Interviewer: The starting design is a helical minibinder of 73 residues, and its target is the CRIM domain of human MAPKAP1, a subunit of target of rapamycin complex 2.

The target sequence: QSILSVRLEQCPLQLNNPFNEYSKFDGKGHVGTTATKKIDVYLPLHSSQDRLLPMTVVTMASARVQDLIGLICWQYTSEGREPKLNDNVSAYCLHIAEDDGEVDTDFPPLDSNEPIHKFGFSTLALVEK

The starting binder: SLRRRIERYFSDLLADFRALEPDGDWPPHALVMMLLTIEKIRRMAKEDGSSENEEILAILELIRAILLEVRNQ

Predicted complex (target, then binder):
């Protein structure tokens, strides 16, 4: 019998997650002890008839925008969401979003090389380039 | 509502502005985004027309002046 092997299969959620390197930027569990930011991310890949709900991400404040994109992709994949994302993080950018998930076209996309701790934006949309 | 949108953008702007270090690196993109946010709020306030926006607009003028001085350094 293999109770241990069943636990190992359930433990590593994400052996096949192509974004695993970005999990180090996950700030959940560090709130109040390390600088983190909570961001609501809309994923307009699904223009369903139902209202699209944002995915809430907690990032280490030390992350760059590119690292946050990777973390978003990691969490999306870890939660088993569909459709599957492009494995290449560089395929995506972040935009300022309105409360309904629409991209605010008055703003350019965030610069992927910029540090997150310099931004207070709380609502973003992940957009494939 | 328009007033809720104004307050949200204003709250986000204040968080960004308070996070800026006066003598640290000022990322040029962050300054541009804050200036764009100020213009967005001004446009929404004009459309809203409420006198309740007067204090927000006055604070925006002060913030804008500081951001423009930083950009010119």
């Amino acid at each position: 019998q293999s109770i241990l092997s069943v636990r190992l299969e359930q433990c590593p959620l994400q052996l096949n997650n192509p974004f695993n390197e970005y999990s180090k930027f996950d700030g959940k569990g560090h709130v109040g002890t390390t600088a983190t930011k909570k961001i609501d991310v809309y994923l307009p890949l699904h223009s369903s008839q139902d209202r699209l709900l944002p995915m809430t991400v907690v990032t280490m404040a030390s992350a760059r925008v590119q690292d946050l994109i990777g973390l978003i992709c990691w969490q999306y994949t870890s939660e088993g969401r569909e459709p599957k994302l492009n494995d290449n993080v560089s395929a995506y950018c972040l935009h300022i979003a309105e409360d309904d998930g629409e991209v605010d076209t008055d703003f350019p996309p965030l610069d992927s090389n910029e540090p997150i701790h310099k931004f207070g934006f709380s609502t973003l949309a992940l957009v494939e380039k | 509502s328009l007033r809720r949108r104004i307050e949200r953008y204003f709250s986000d702007l204040l968080a960004d502005f308070r996070a800026l270090e006066p003598d640290g690196d000022w990322p040029p993109h962050a300054l541009v985004m804050m200036l764009l946010t100020i213009e967005k709020i001004r446009r929404m306030a004009k459309e809203d027309g409420s006198s309740e926006n007067e204090e927000i607009l006055a604070i925006l003028e002060l913030i804008r002046a500081i951001l423009l001085e930083v950009r010119n350094q």

How does this binder sit on the target?

Designer: It has no reliable placement, so no contacts can be assigned to it. All the structures and outcomes we discuss are computed predictions, unverified by measurement. Each step mutates the template, meaning the best binder so far.

Interviewer: What does R43H do?

Designer: It is predicted to leave binding just as poor. Histidine replaces a long, positive side chain on the binder's helix 2 with a mostly neutral ring. The placement stays uncertain, and the starting design remains the template.

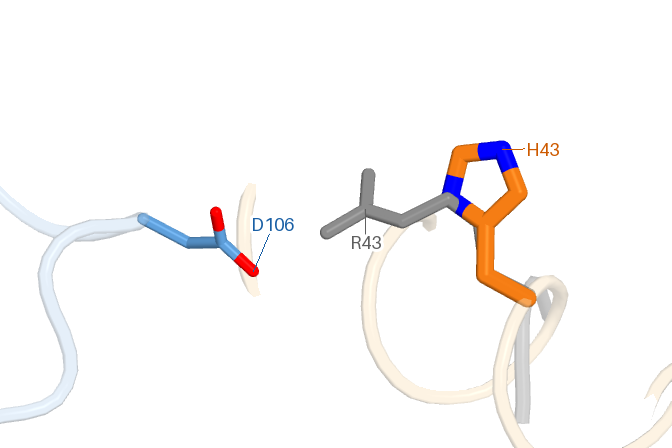
R43H is shown with target D106, with the old side chain gray, the new one orange and the target residue blue. Throughout, dashed lines are the polar contacts of just the one model drawn; the text goes by what most predictions agree on, which may be fewer bonds.

Interviewer: And D16S/H29M/K40E?

Designer: The combination is predicted to bind no better. It removes a negative charge from helix 1, while helix 2 gains a hydrophobic methionine and has one charge reversed. No dependable interface emerges, and none of these mutations is kept.

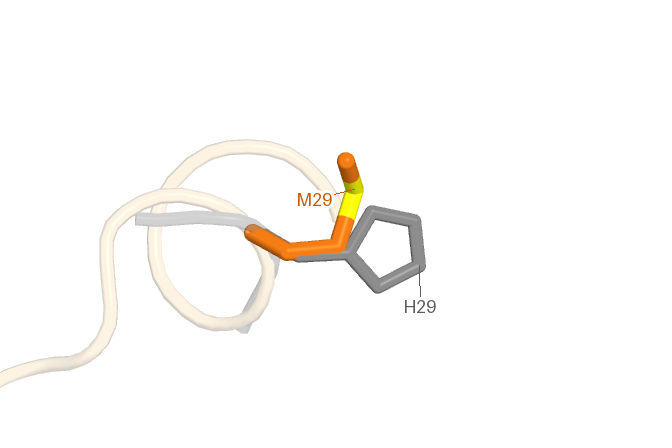
H29M is shown with the old binder laid onto the new pose and no target residue close enough to draw.

Interviewer: What about P27T/H29W?

Designer: That pair is predicted to be neutral. Threonine frees a loop backbone from proline's constraint, and tryptophan adds a broad ring to helix 2, but the binder still has no clear position. The template stands.

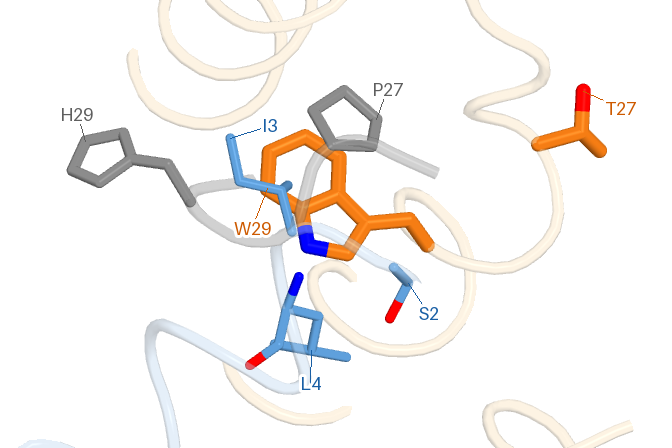
H29W and P27T appear with target S2, I3 and L4, with the old binder laid onto the new pose.

Interviewer: How does D25E/M33H fare?

Designer: It is predicted to bind as poorly as the template and is set aside. The loop's acidic side chain grows by one carbon, and a hydrophobic position on helix 2 turns polar, without settling the binder.

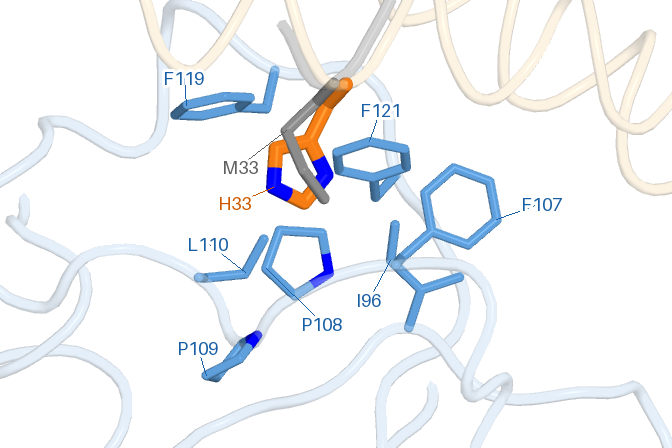
M33H is shown with target residues including I96, F107, P108 and F121.

Interviewer: What comes of R8Y/A15S/D16E?

Designer: This step is predicted to neither strengthen nor weaken binding. Helix 1 trades a positive charge for an aromatic ring and gains a small hydroxyl and a longer acid. With the arrangement still unresolved, the template stays.

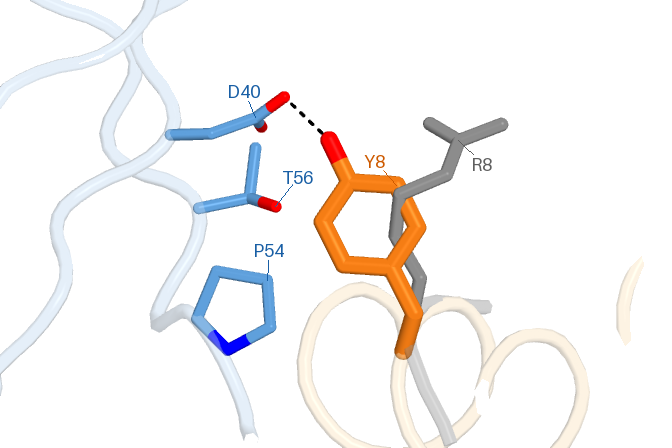
R8Y appears with target D40, P54 and T56, with the old binder laid onto the new pose.

Interviewer: And P27H/M33W?

Designer: Predicted binding remains equally poor. Both the loop and helix 2 receive aromatic rings, but there are no trustworthy contacts to judge them by, and neither is retained.

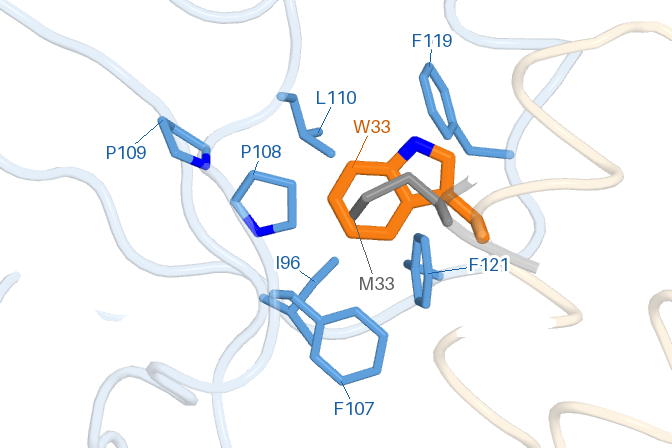
M33W is shown with target residues including F107, P108, L110 and F121.

Interviewer: What happens with R8N/H29N?

Designer: The pair is predicted to make no difference. Small, neutral amides on helices 1 and 2 leave the binder's position in doubt, and the template is unchanged.

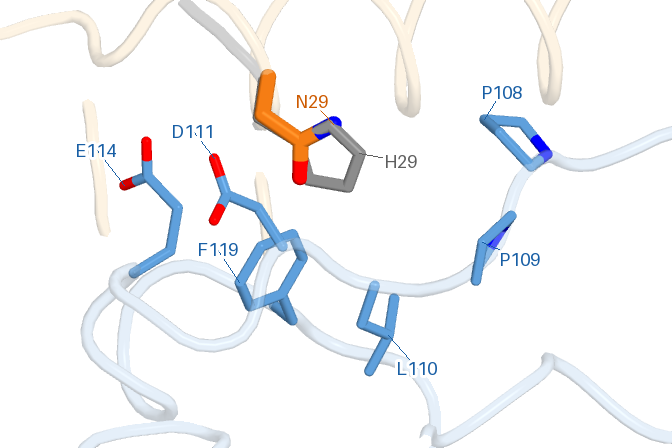
H29N is shown with target residues including L110, D111, E114 and F119.

Interviewer: What about R8K alone?

Designer: It too is predicted to be neutral and is dropped. Lysine preserves the positive charge on helix 1, and the binder remains without a defined interface.

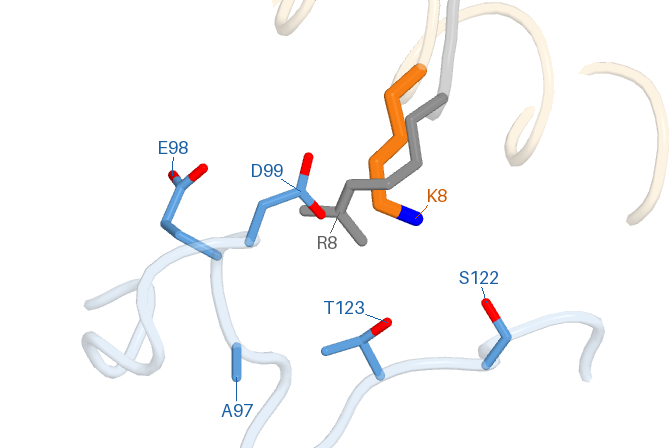
R8K is shown with target A97, E98, D99, S122 and T123.

Interviewer: How does D16M/P27T/T37M fare?

Designer: It is predicted to stabilize the complex greatly and becomes the template. The binder now has a defined placement. Its M16, on helix 1, rests against target F119 and F121, while M37, on helix 2, meets target F107 and F121. In the binder's loop, T27 hydrogen-bonds to target E114 and touches K118.

Flexible, hydrophobic methionines plausibly cover these phenylalanines better than a charged aspartate and a short, polar threonine. The mutations arrive together, though, so none gets sole credit, and P27T brings no gain when paired with H29W on the starting design.

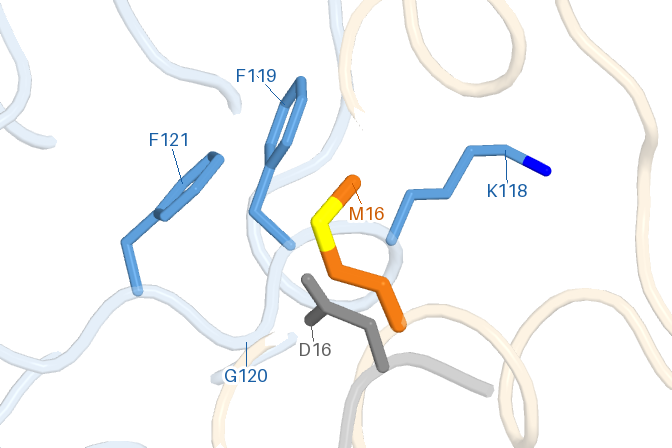
D16M is shown with target K118, F119, G120 and F121.

Interviewer: What does S51P do?

Designer: It is predicted to be tolerated, with no real gain, so the template keeps serine. Neither residue makes lasting contact with the target from this spot on helix 3. A few contacts appear elsewhere, including binder Y9 against target I96, without changing the outcome.

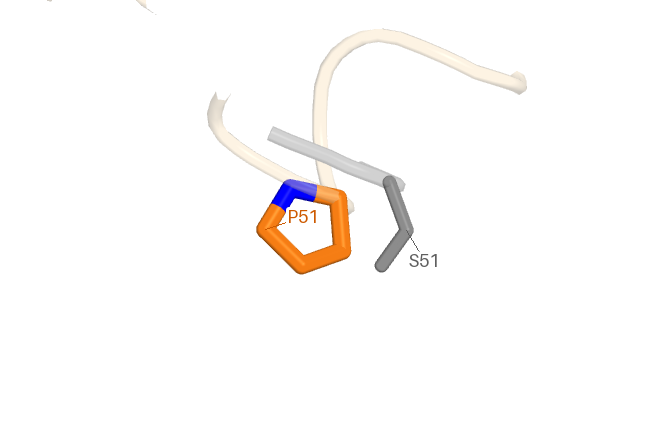
S51P is shown with no target residue near enough to draw.

Interviewer: And Y9I/A15T/K40N?

Designer: This step is predicted to be severely damaging and is rejected. In the template, Y9 on helix 1 hydrogen-bonds to target E98 and D104, and K40 on helix 2 forms salt bridges with target D104 and D106. Both also lie against target F107, whereas binder A15 only grazes target G120.

After the mutations, the binder loses its defined placement. Isoleucine lacks tyrosine's hydroxyl, and asparagine lacks lysine's charge and reach, so losing hold of the acidic patch is a likely cause, although the three effects cannot be separated.

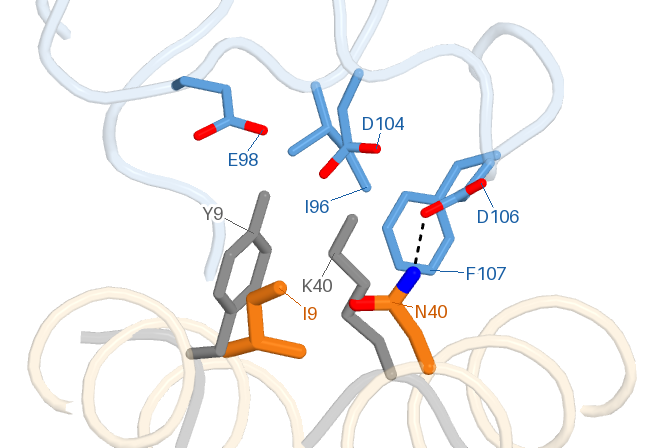
K40N and Y9I are shown with target I96, E98, D104, D106 and F107.

Interviewer: What about M37Y?

Designer: The variant is predicted to bind about as well, and methionine stays. Tyrosine on helix 2 keeps the contact with target F107 but loses F121, as do binder M16 and M33. New contacts, such as binder A30 against target F119 and binder L20 against target K118, may compensate.

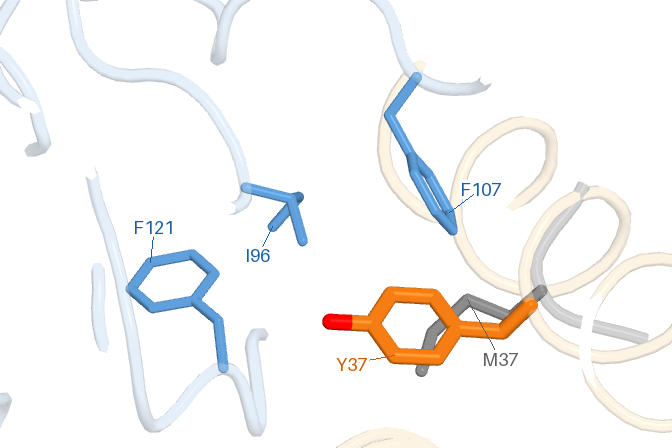
M37Y is shown with target I96, F107 and F121.

Interviewer: What comes of A15I/L20Y?

Designer: These helix 1 mutations are predicted to strengthen binding, and both enter the template. Isoleucine sits against target G120, which alanine only brushed. Leucine had no consistent partner, but Y20 hydrogen-bonds to target E114 and lies along K118. A backbone hydrogen bond to that lysine appears at binder A19 as one from binder D25 disappears.

The larger side chains seem to reach surface that the old ones missed, though either could supply most of the benefit.

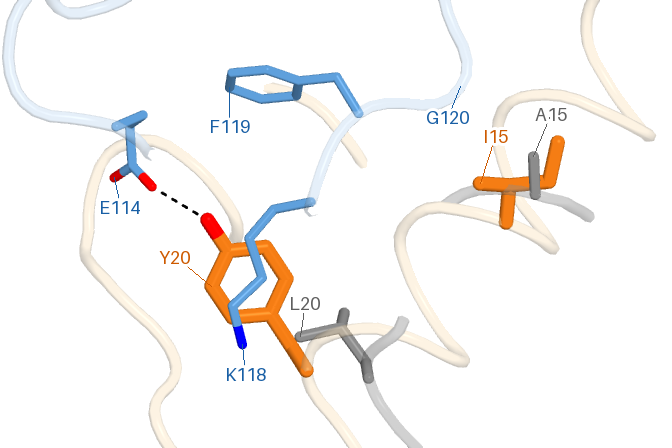
A15I and L20Y are shown with target E114, K118, F119 and G120.

Interviewer: How does M33Y fare?

Designer: It is predicted to be tolerated without improving on the template, so it is left out. On helix 2, both side chains touch target F107, P108 and F121, with tyrosine exchanging I96 for L110. Binder H29 gains a hydrogen bond to target D111, while binder T27 loses its bond to target E114. It looks like an even trade.

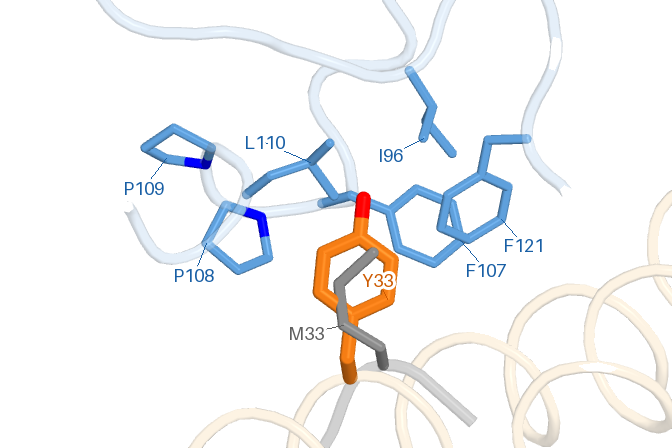
M33Y is shown with target I96, F107, P108, P109, L110 and F121.

Interviewer: And H29W alone?

Designer: Here it is predicted to boost binding, and it joins the template. Like histidine, tryptophan on helix 2 nestles against target L110, D111, E114 and F119, but its hydrogen bond goes to the backbone of P109 instead of D111. Binder I15 also gains contact with target F119.

The larger ring probably fills this site more fully while still donating a hydrogen bond. The same mutation offers nothing alongside P27T on the starting design, which suggests it needs an established interface around it.

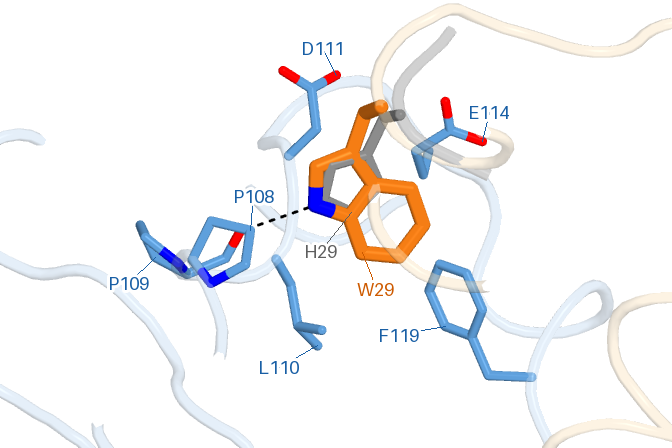
H29W is shown with target P108, P109, L110, D111, E114 and F119.

Interviewer: What happens with I38V/A65K/V70I?

Designer: The set is predicted to be roughly neutral and is not carried forward. Position 38 on helix 2 and positions 65 and 70 on helix 3 have no persistent target contacts before or after. Among the shifts elsewhere, target D106 loses its salt bridge with binder R43 and gains packing from binder K40.

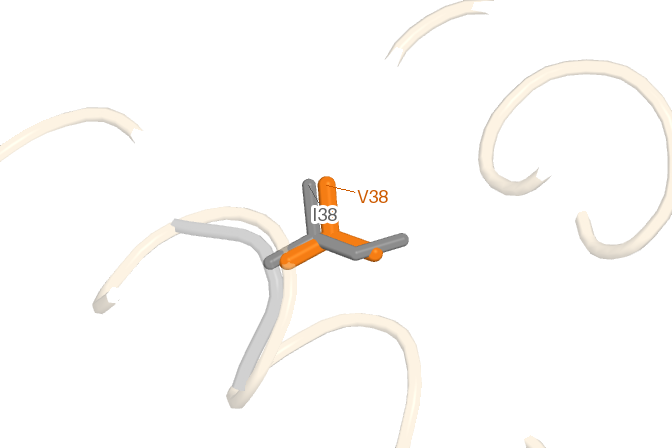
I38V is shown with no target residue within drawing range.

Interviewer: What about Y20D/M33Y?

Designer: The pair is predicted to weaken binding, so the template holds. Aspartate on helix 1 forms a salt bridge with target K118, but gives up tyrosine's packing there and its hydrogen bond to target E114. That lysine also loses its hydrogen bond with binder A19 and its salt bridge with binder D25. Binder Y33 again reaches target L110 at the expense of I96.

Since M33Y alone is tolerated, Y20D is the likelier cause. That comparison comes from a template without W29, however, so the attribution is tentative.

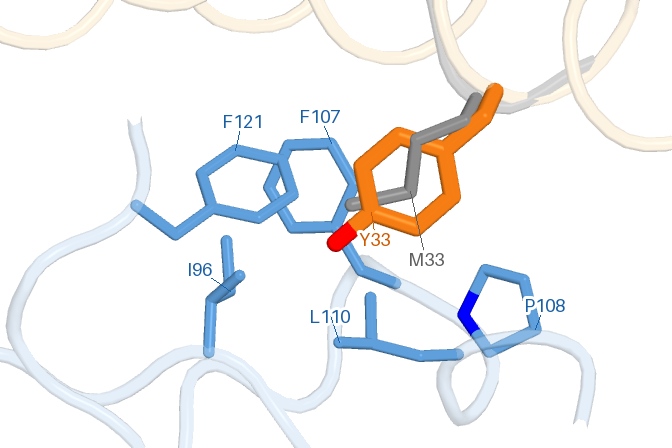
M33Y is shown with target I96, F107, P108, L110 and F121.

Interviewer: And W29Y?

Designer: It is predicted to diminish binding, and tryptophan stays. Tyrosine on helix 2 still meets target L110, D111, E114 and F119, but the hydrogen bond to the P109 backbone is gone. Binder I15 and M16 also lose contact with target F119 and F121, respectively. Histidine donates a hydrogen bond and tyrosine offers a sizeable ring, yet both trail tryptophan, so its combination of breadth and donor geometry probably matters.

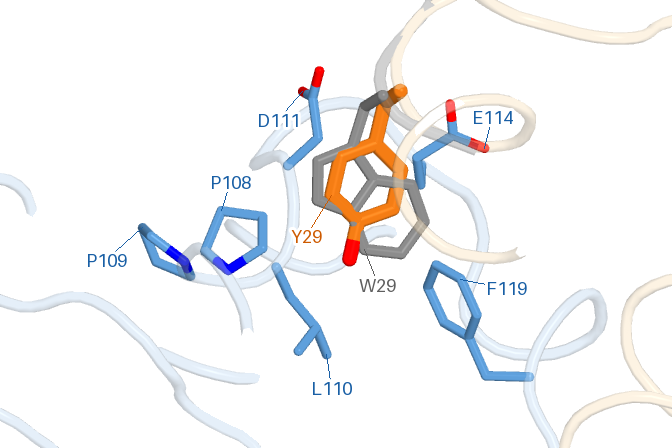
W29Y is shown with target P108, P109, L110, D111, E114 and F119.

Interviewer: Which design comes out best overall?

Designer: The one carrying A15I/D16M/L20Y/P27T/H29W/T37M. It is predicted to bind far better than the starting design, with a confidently modelled interface.

Its sequence: SLRRRIERYFSDLLIMFRAYEPDGDWTPWALVMMLLMIEKIRRMAKEDGSSENEEILAILELIRAILLEVRNQ

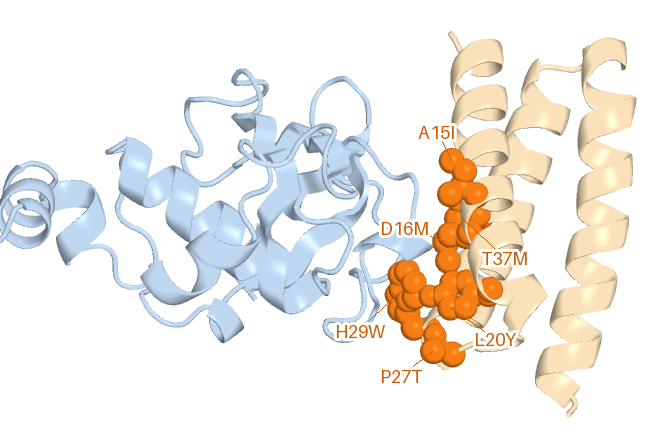
The whole final complex shows the target in pale blue and the binder in pale orange, with side chains that differ from the start as orange spheres.

Interviewer: So what does this target want from a binder?

Designer: The predictions favor hydrophobic cover for target F107, F119 and F121, supplied by binder I15 and M16 on helix 1 and M33, L36 and M37 on helix 2. Tyrosine is tolerated at 33 or 37 but adds nothing. Beside that patch, binder position 29 does best with tryptophan, which combines broad packing with a hydrogen bond to the target backbone.

They also favor polar partners on both flanks. Binder Y20 and T27 offer hydroxyls to target E114, while binder A19 and D25 engage target K118. On the acidic flank, binder Y9 hydrogen-bonds to target E98 and D104, and the binder's positive R5, R8, K40 and R43 pair with the target's cluster of E98, D99, D104 and D106.

The predictions argue against smaller rings at 29 and, less certainly because those mutations come in groups, against aspartate at 16 or 20 and against removing Y9 and K40 together. The mutations away from the interface, at 38 and on helix 3, bring no predicted benefit.